# An antibody Fv against HypA: review of the interface changes

The target is the hydrogenase maturation factor HypA from a bacterium of the PVC group, a protein that helps deliver nickel to hydrogenases. The site spans a helix, the adjoining β-strands and the C-terminal tail, mixing charged side chains with small hydrophobic patches. All structures and binding effects here are computed, not measured, and may be mistaken.

Target sequence: MHEASIMQNVFDLACDRMRAESATRIVRVRLRVGALAGVVPEALAFAFEAMRAGTPAALAEIEFERVPARLVCRACQREFEPDGFPDACPCCGSWNVDVRHGHELDLVLVEFARED

Starting Fv: VH: EVQLQESGPSLVKPSQTLSLTCSVTGDSVSLAYWSWIRKFPGNKLEYMGYIAVAGITYYHPSLKSRISITRDTSKNQYYLQLNSVTTEDTATYYCARSGLEYWGQGTSVTVSS VL: DIVLTQSPATLSVTPGDSVSLSCRASQSVGDALHWYQQKSHESPRLLIKYVSTLLSGIPSRFSGSGSGTDFTLSINSVETEDFGMYFCQQNYQLPRTFGGGTKLEIK

In silico complex, binder last:
Amino acid sequence: MHEASIMQNVFDLACDRMRAESATRIVRVRLRVGALAGVVPEALAFAFEAMRAGTPAALAEIEFERVPARLVCRACQREFEPDGFPDACPCCGSWNVDVRHGHELDLVLVEFARED
Amino acid sequence: EVQLQESGPSLVKPSQTLSLTCSVTGDSVSLAYWSWIRKFPGNKLEYMGYIAVAGITYYHPSLKSRISITRDTSKNQYYLQLNSVTTEDTATYYCARSGLEYWGQGTSVTVSS
Amino acid sequence: DIVLTQSPATLSVTPGDSVSLSCRASQSVGDALHWYQQKSHESPRLLIKYVSTLLSGIPSRFSGSGSGTDFTLSINSVETEDFGMYFCQQNYQLPRTFGGGTKLEIK
């Protein structure tokens, strides 16, 4: 399952950071998710809720930052928000575009707690 | 900056349903956990519950039979519904973002005939 | 439920005094213990999270200490704006619970 694989990587990264900080529990996780990442926050949240039992994140809360899609035309250098799946530059019609924002899938915050 | 504002009636009769709205700006109700807390006369605070990103809810066990927390993402609002109120539900009600760092101003609710 | 017992219930002081407020948990809460201030007609304001971490904008005269079951909020040289209610709160397990509060008032 795509969401489960993504979330396993998130747990692994969060646990690595937890151990680096000498903490014992994960209490909050924040992901940055781009509009072009192929997953949506609700689906990731379902995977998180299903997988957190028996981990240091068993009582953790997950939250999200959404990043809208932004393309830049290589021909005319204009930035634009696409009107769907791949889109041409609305100014000049070129399909030679780069993605400036939208592919993000980042662990941007992990909040920890300690026993004792 | 995240801001929250409670709204709803200040007076409710016993046995009726208390319905409150929390309006949120500066963040999306669909992207985080959102809580309700109340403070009774005498300064006792009670954590009532939350609604999570996936729409799953948690309710304080003492309230579970009569509480509902819901949301409307198109309005960026979430709601408290408390059924079958008694005078013991008289309190100031707060909405808060999870982590309890951002709170609304509170709304005072009296349950009285 | 984890019960948080705060003492004293009321603390009367003169501005400039230094004070300590106690919070005792019915079982260990690790470091998942937070402190709030609430003034009249205001919402609670988070002062300290995880026992000792001051939030941005909180004056350095506030500090927190303790672990496990016994926690202390200290205010060095109380100022007039510090009078009000102080609550501890645990995030160790659900339900989240608050202490009964300590009222800090002018003598």

Numbering runs sequentially along each chain, without an antibody numbering scheme. Each variant is built on the reference, meaning the best design up to that point, and compared with it.

## CDR-H1 between helix and strand

The first variant combines VH L31F and VH Y33R. VH L31 rests against target P41, F64 and R66 and shares a backbone hydrogen bond with F64. VH Y33 hydrogen-bonds to target E49 and lies against E61 and I62. The predicted status of this pair is an affinity greatly diminished versus the reference. No reliable binding geometry emerges, so there are no new contacts to inspect. Phenylalanine may crowd the leucine's niche, or arginine may be a poor substitute for a flat ring despite the nearby glutamates, but the two effects cannot be separated.

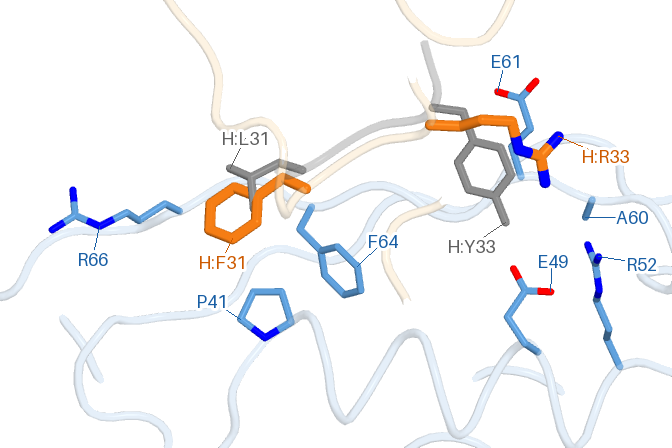
VH L31F and Y33R near target P41, E49, E61, F64 and R66, with old side chains in gray, new ones in orange and target residues in blue. In every panel, a dashed line is a polar contact in that particular model; a bond that most other predictions lack is treated as absent in the text.

VH Y33P changes only the tyrosine that touches target E49, E61 and I62. The modelled interaction loses a great deal of strength against the reference. Again the Fv finds no dependable placement. Proline removes the aromatic ring and restricts the backbone, and either could unsettle the loop.

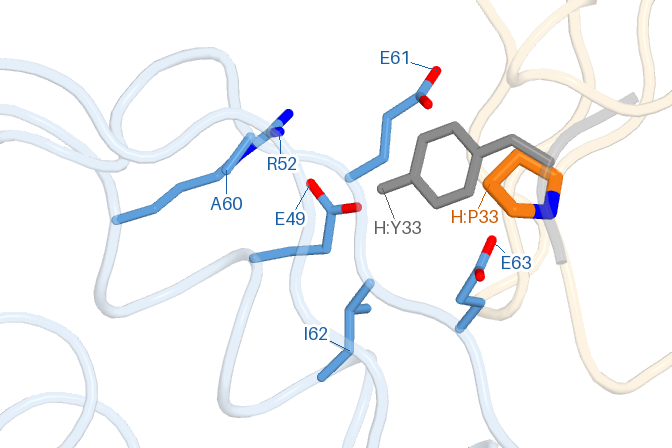
VH Y33P with target E49, E61, I62 and E63.

## CDR-L3 at the rim

VL Y92H replaces a tyrosine that lies against target R25 and E115, hydrogen-bonding to E115 and, through its backbone, to R25. Introduced into the binder, it gives a predicted affinity that is essentially conserved. Histidine keeps only the backbone bond, which suggests that the tyrosine's side-chain contacts add little. The change is not carried forward.

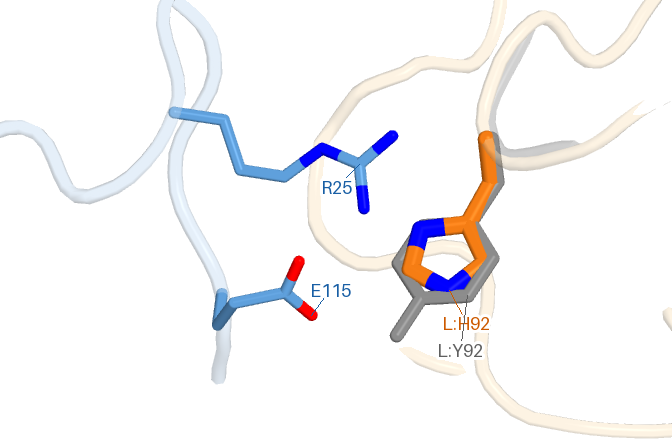
VL Y92H beside target R25 and E115.

Next door, VL Q93L alters a residue that only grazes target L59. Following this change, computed binding is about the same. Leucine also just brushes L59, probably too lightly to form a useful hydrophobic contact, and the reference keeps its glutamine.

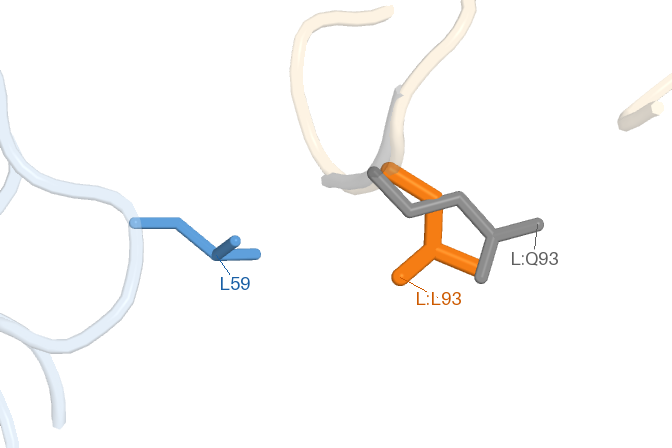
VL Q93L near target L59.

## VH and the target's glutamates

VH A32R puts a long, positive side chain in place of an alanine that scarcely reaches target E63. In silico, it should raise affinity for the target, and the variant becomes the reference. The arginine lies against E63, although it also approaches the like charge of target R30. Meanwhile VH R97 loses both its salt bridge with E63 and its unfavorable proximity to target R28, and VH S98 loses a backbone hydrogen bond to R28. The gain plausibly comes from covering E63 from a better position, though several contacts shift at once.

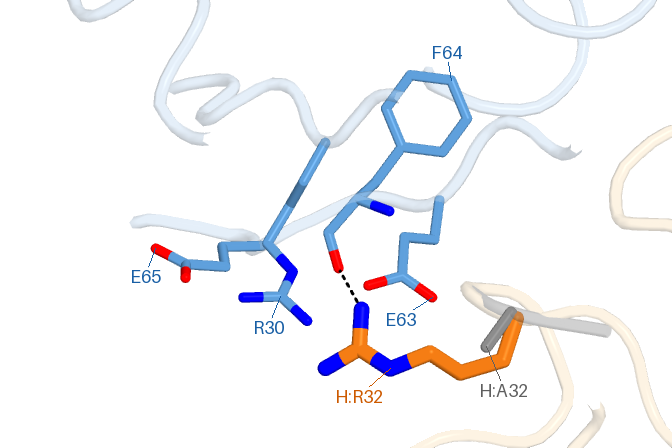
VH A32R among target R30, E63, F64 and E65.

In CDR-H2, VH I56S changes an isoleucine that presses against E49 on the target helix. Its predicted status is an affinity improved over the reference, so it is carried forward with VH A32R. Serine hydrogen-bonds to E49. A small hydroxyl group likely suits this carboxylate better than a hydrocarbon, which shields the charge from water without offering it a partner.

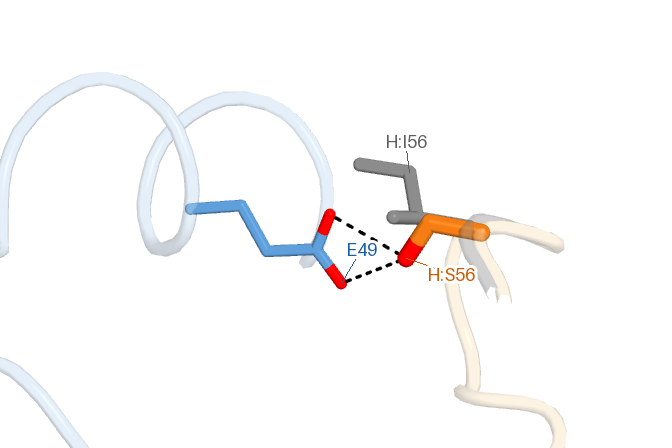
VH I56S next to target E49.

## VL along the strands and tail

VL Y92H is now tested on the updated reference, where the tyrosine still contacts target R25 and E115. The interaction made by this variant is expected to keep the strength of the reference. This time histidine makes only glancing contact with target R25, L59 and E115, and even the backbone bond is gone. These rim contacts again appear dispensable, and tyrosine stays.

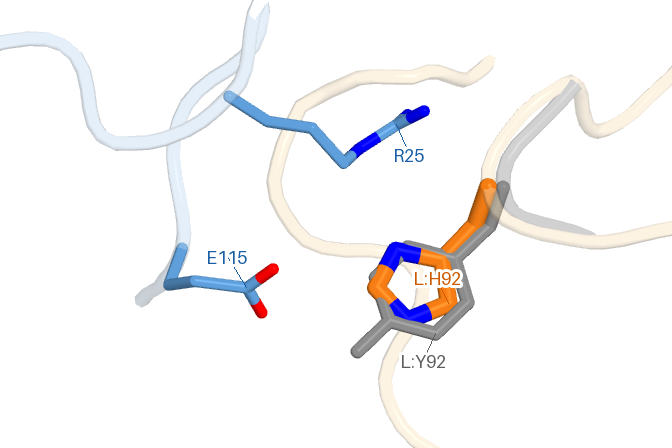
VL Y92H on the updated reference, with target R25 and E115.

The next variant pairs VL A32L with VL R96Y. The alanine has no consistent contact with the target, while the arginine forms a salt bridge with target E61. Introduced together, they give a computed affinity that is improved, and both enter the reference. Leucine settles against target R25 and A113, the new tyrosine hardly meets E61, and VL Y92 loses its hydrogen bond to E115. Filling the space beside A113 and the aliphatic stem of R25 may outweigh the lost salt bridge. Neither change is tested alone, however, so the credit belongs to the pair.

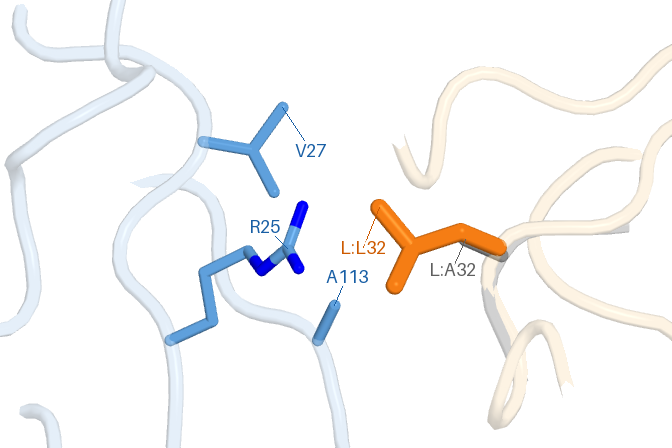
VL A32L with target R25, V27 and A113.

VL L32M then exchanges the leucine lying on target R25 and A113 for a more flexible hydrophobic residue. Following the change, predicted binding is practically unaltered. Methionine keeps both contacts and also reaches target V27. The patch seems to accept either side chain without rewarding extra reach, and leucine is retained.

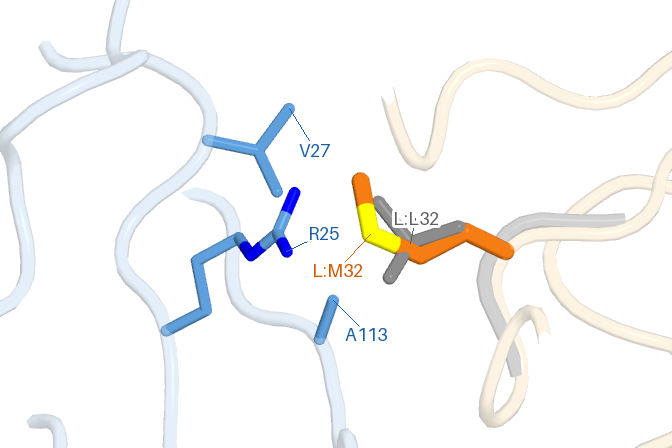
VL L32M with target R25, V27 and A113.

VL D31I replaces an aspartate that sits against target A113 and R114. It makes two hydrogen bonds to the R114 backbone, one from its own backbone and one from its side chain. In silico, this change should lower affinity sharply. Isoleucine keeps the backbone-to-backbone bond and the A113 contact, but loses the side-chain bond and the packing on R114. VL Y50 also slips off target A113, while VL Y92 regains its bond to E115. The short carboxylate probably pins the tail in a way that a branched hydrocarbon cannot.

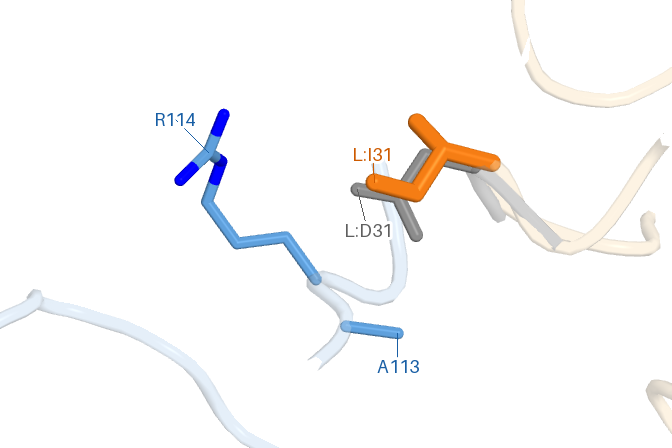
VL D31I beside target A113 and R114.

## The VH face over the helix and edge strand

VH V53L is combined with VH S98N. The valine nestles against target A45 and F64, and the serine, in CDR-H3, hydrogen-bonds to target E61. The modelled status of the pair is an affinity far below that of the reference. Both new residues keep the same partners, while VH R32 gains a hydrogen bond to the backbone of target F64 and VH Y33 picks up packing on I62. The contacts do not explain the loss. Both side chains are larger, so crowding is possible, but neither can be singled out.

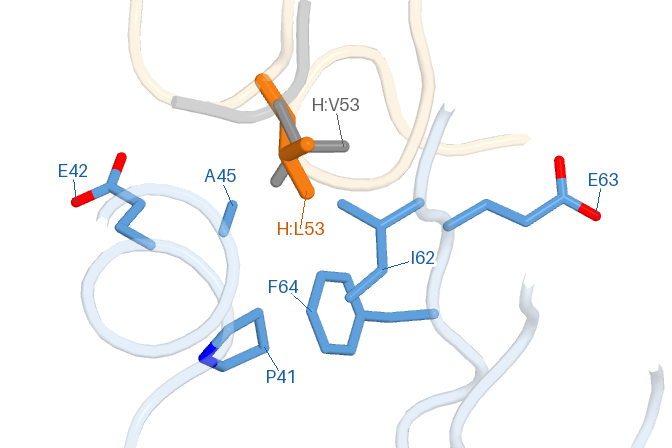
VH V53L among target P41, E42, A45, I62 and F64.

VH Y33H changes a tyrosine that, in the current reference, packs only on target E61. The predicted interaction keeps about the strength of the reference. Histidine makes the same contact and is not adopted. Considered alongside the arginine and proline variants, this suggests that a flat ring matters here more than the hydroxyl.

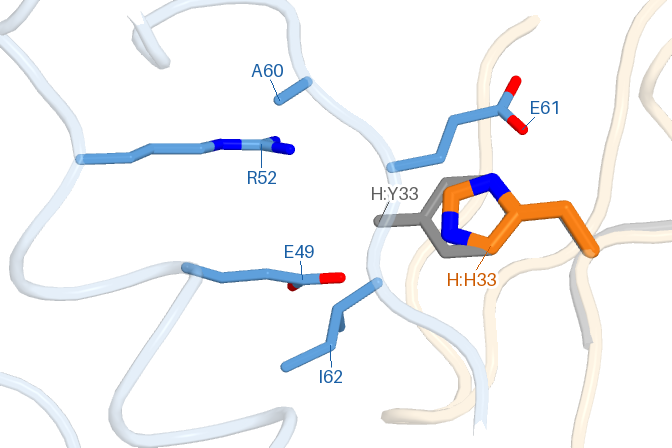
VH Y33H with target E49, R52, E61 and I62.

VH R32N and VH S56D are made together. The arginine, still near target R30, now forms a salt bridge with E63 as well as lying against it, and the serine hydrogen-bonds to target E49. Introduced into the binder, the pair gives an expected affinity that is severely compromised. The complex has no trustworthy modelled arrangement. Removing a positive charge beside E63 and placing a negative one beside E49 could each work against this acidic surface, and their shares are unknown.

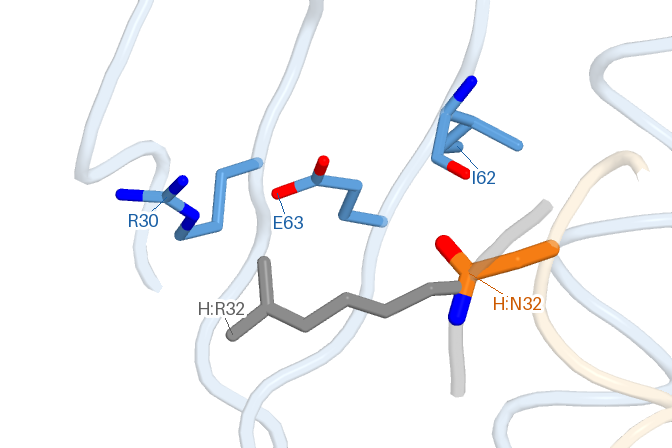
VH R32N near target R30, I62 and E63.

## CDR-L1 at the tail and CDR-H2 at the helix

VL G30N adds a side chain where glycine just skims target R114, E115 and D116. Following this change, computed binding is reduced. Asparagine packs on E115, but VL Y92 loses its own packing there and VL Y50 loses target A113. Glycine may provide the room or backbone freedom that lets the tail lie close to its other partners.

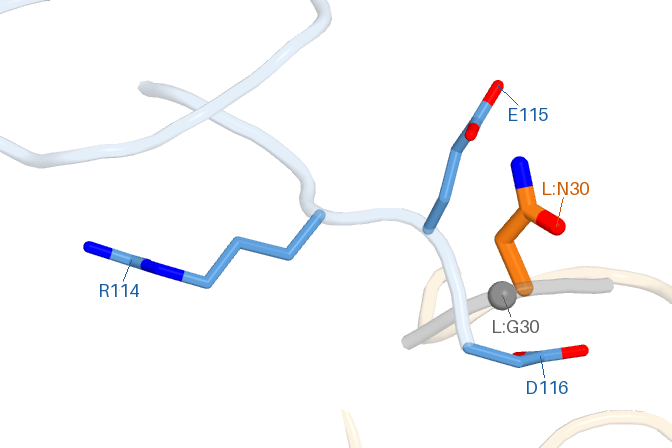
VL G30N beside target R114, E115 and D116.

Another variant joins VH V53L with VL D31Q. The valine touches target A45 and F64, while the aspartate touches A113 and R114 and bonds twice to the R114 backbone. In silico, the combination should lower affinity substantially. Leucine adds a contact with target I62, and VH R97 moves near the like charge of target R30. Glutamine keeps its packing and backbone bond with R114, but loses A113 and the side-chain hydrogen bond. That missing bond echoes VL D31I, yet VH V53L appears in both this and another much weaker variant, so either change could contribute.

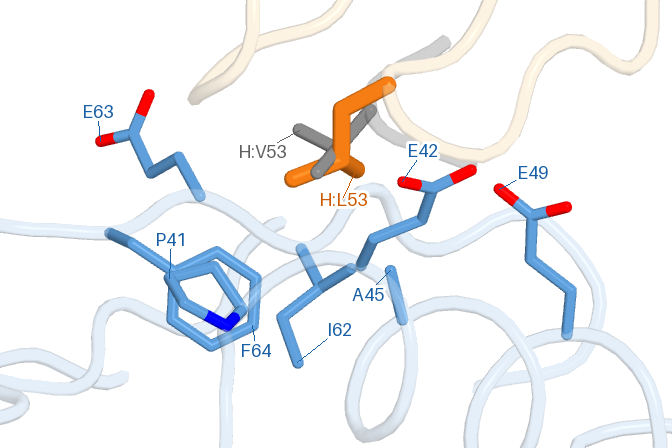
VH V53L from the pairing with VL D31Q, among target A45, E49, I62 and F64.

## The interface as a whole

The best design carries VH A32R, VH I56S, VL A32L and VL R96Y. It is predicted to bind far better than the starting Fv, and its interface is modelled with confidence.

Final Fv: VH: EVQLQESGPSLVKPSQTLSLTCSVTGDSVSLRYWSWIRKFPGNKLEYMGYIAVAGSTYYHPSLKSRISITRDTSKNQYYLQLNSVTTEDTATYYCARSGLEYWGQGTSVTVSS VL: DIVLTQSPATLSVTPGDSVSLSCRASQSVGDLLHWYQQKSHESPRLLIKYVSTLLSGIPSRFSGSGSGTDFTLSINSVETEDFGMYFCQQNYQLPYTFGGGTKLEIK

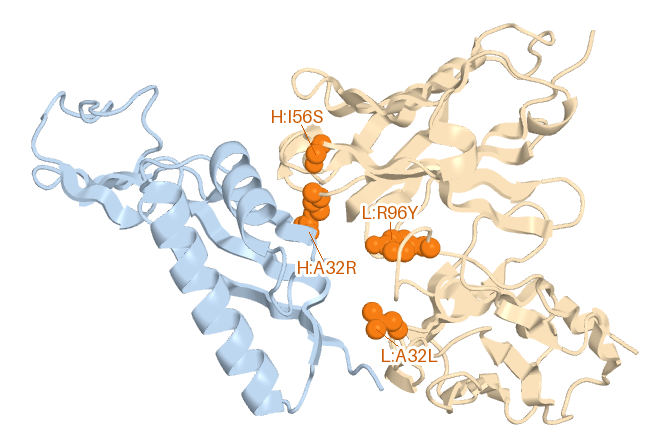
The final complex, with the target in pale blue, the Fv in pale orange and side chains that differ from the start as orange spheres.

On VH, the predictions favor partners for the target's glutamates: arginine at position 32 for E63, a small hydrogen-bond donor at 56 for E49, and an aromatic ring at 33 against E61, which VH S98 also hydrogen-bonds. VH L31 and V53 cover the hydrophobic patch of target P41, A45 and F64. Nothing supports enlarging them, though larger residues are tested only in pairs.

On VL, the predictions favor aspartate at 31 to hold the backbone of target R114, glycine at 30, and leucine or methionine at 32 against target R25 and A113, in a design that also carries VL Y96. VL Y50 contacts target V27, E111 and A113, and VL S28 hydrogen-bonds to target D116, but neither is varied. VL positions 92 and 93 tolerate the changes tried without benefit.

The models argue against proline at VH 33, a side chain such as asparagine at VL 30, giving up the carboxylate at VL 31, and making the VH face more negative opposite target E49 and E63. An added contact is not sufficient on its own, since several variants gain one with no predicted improvement.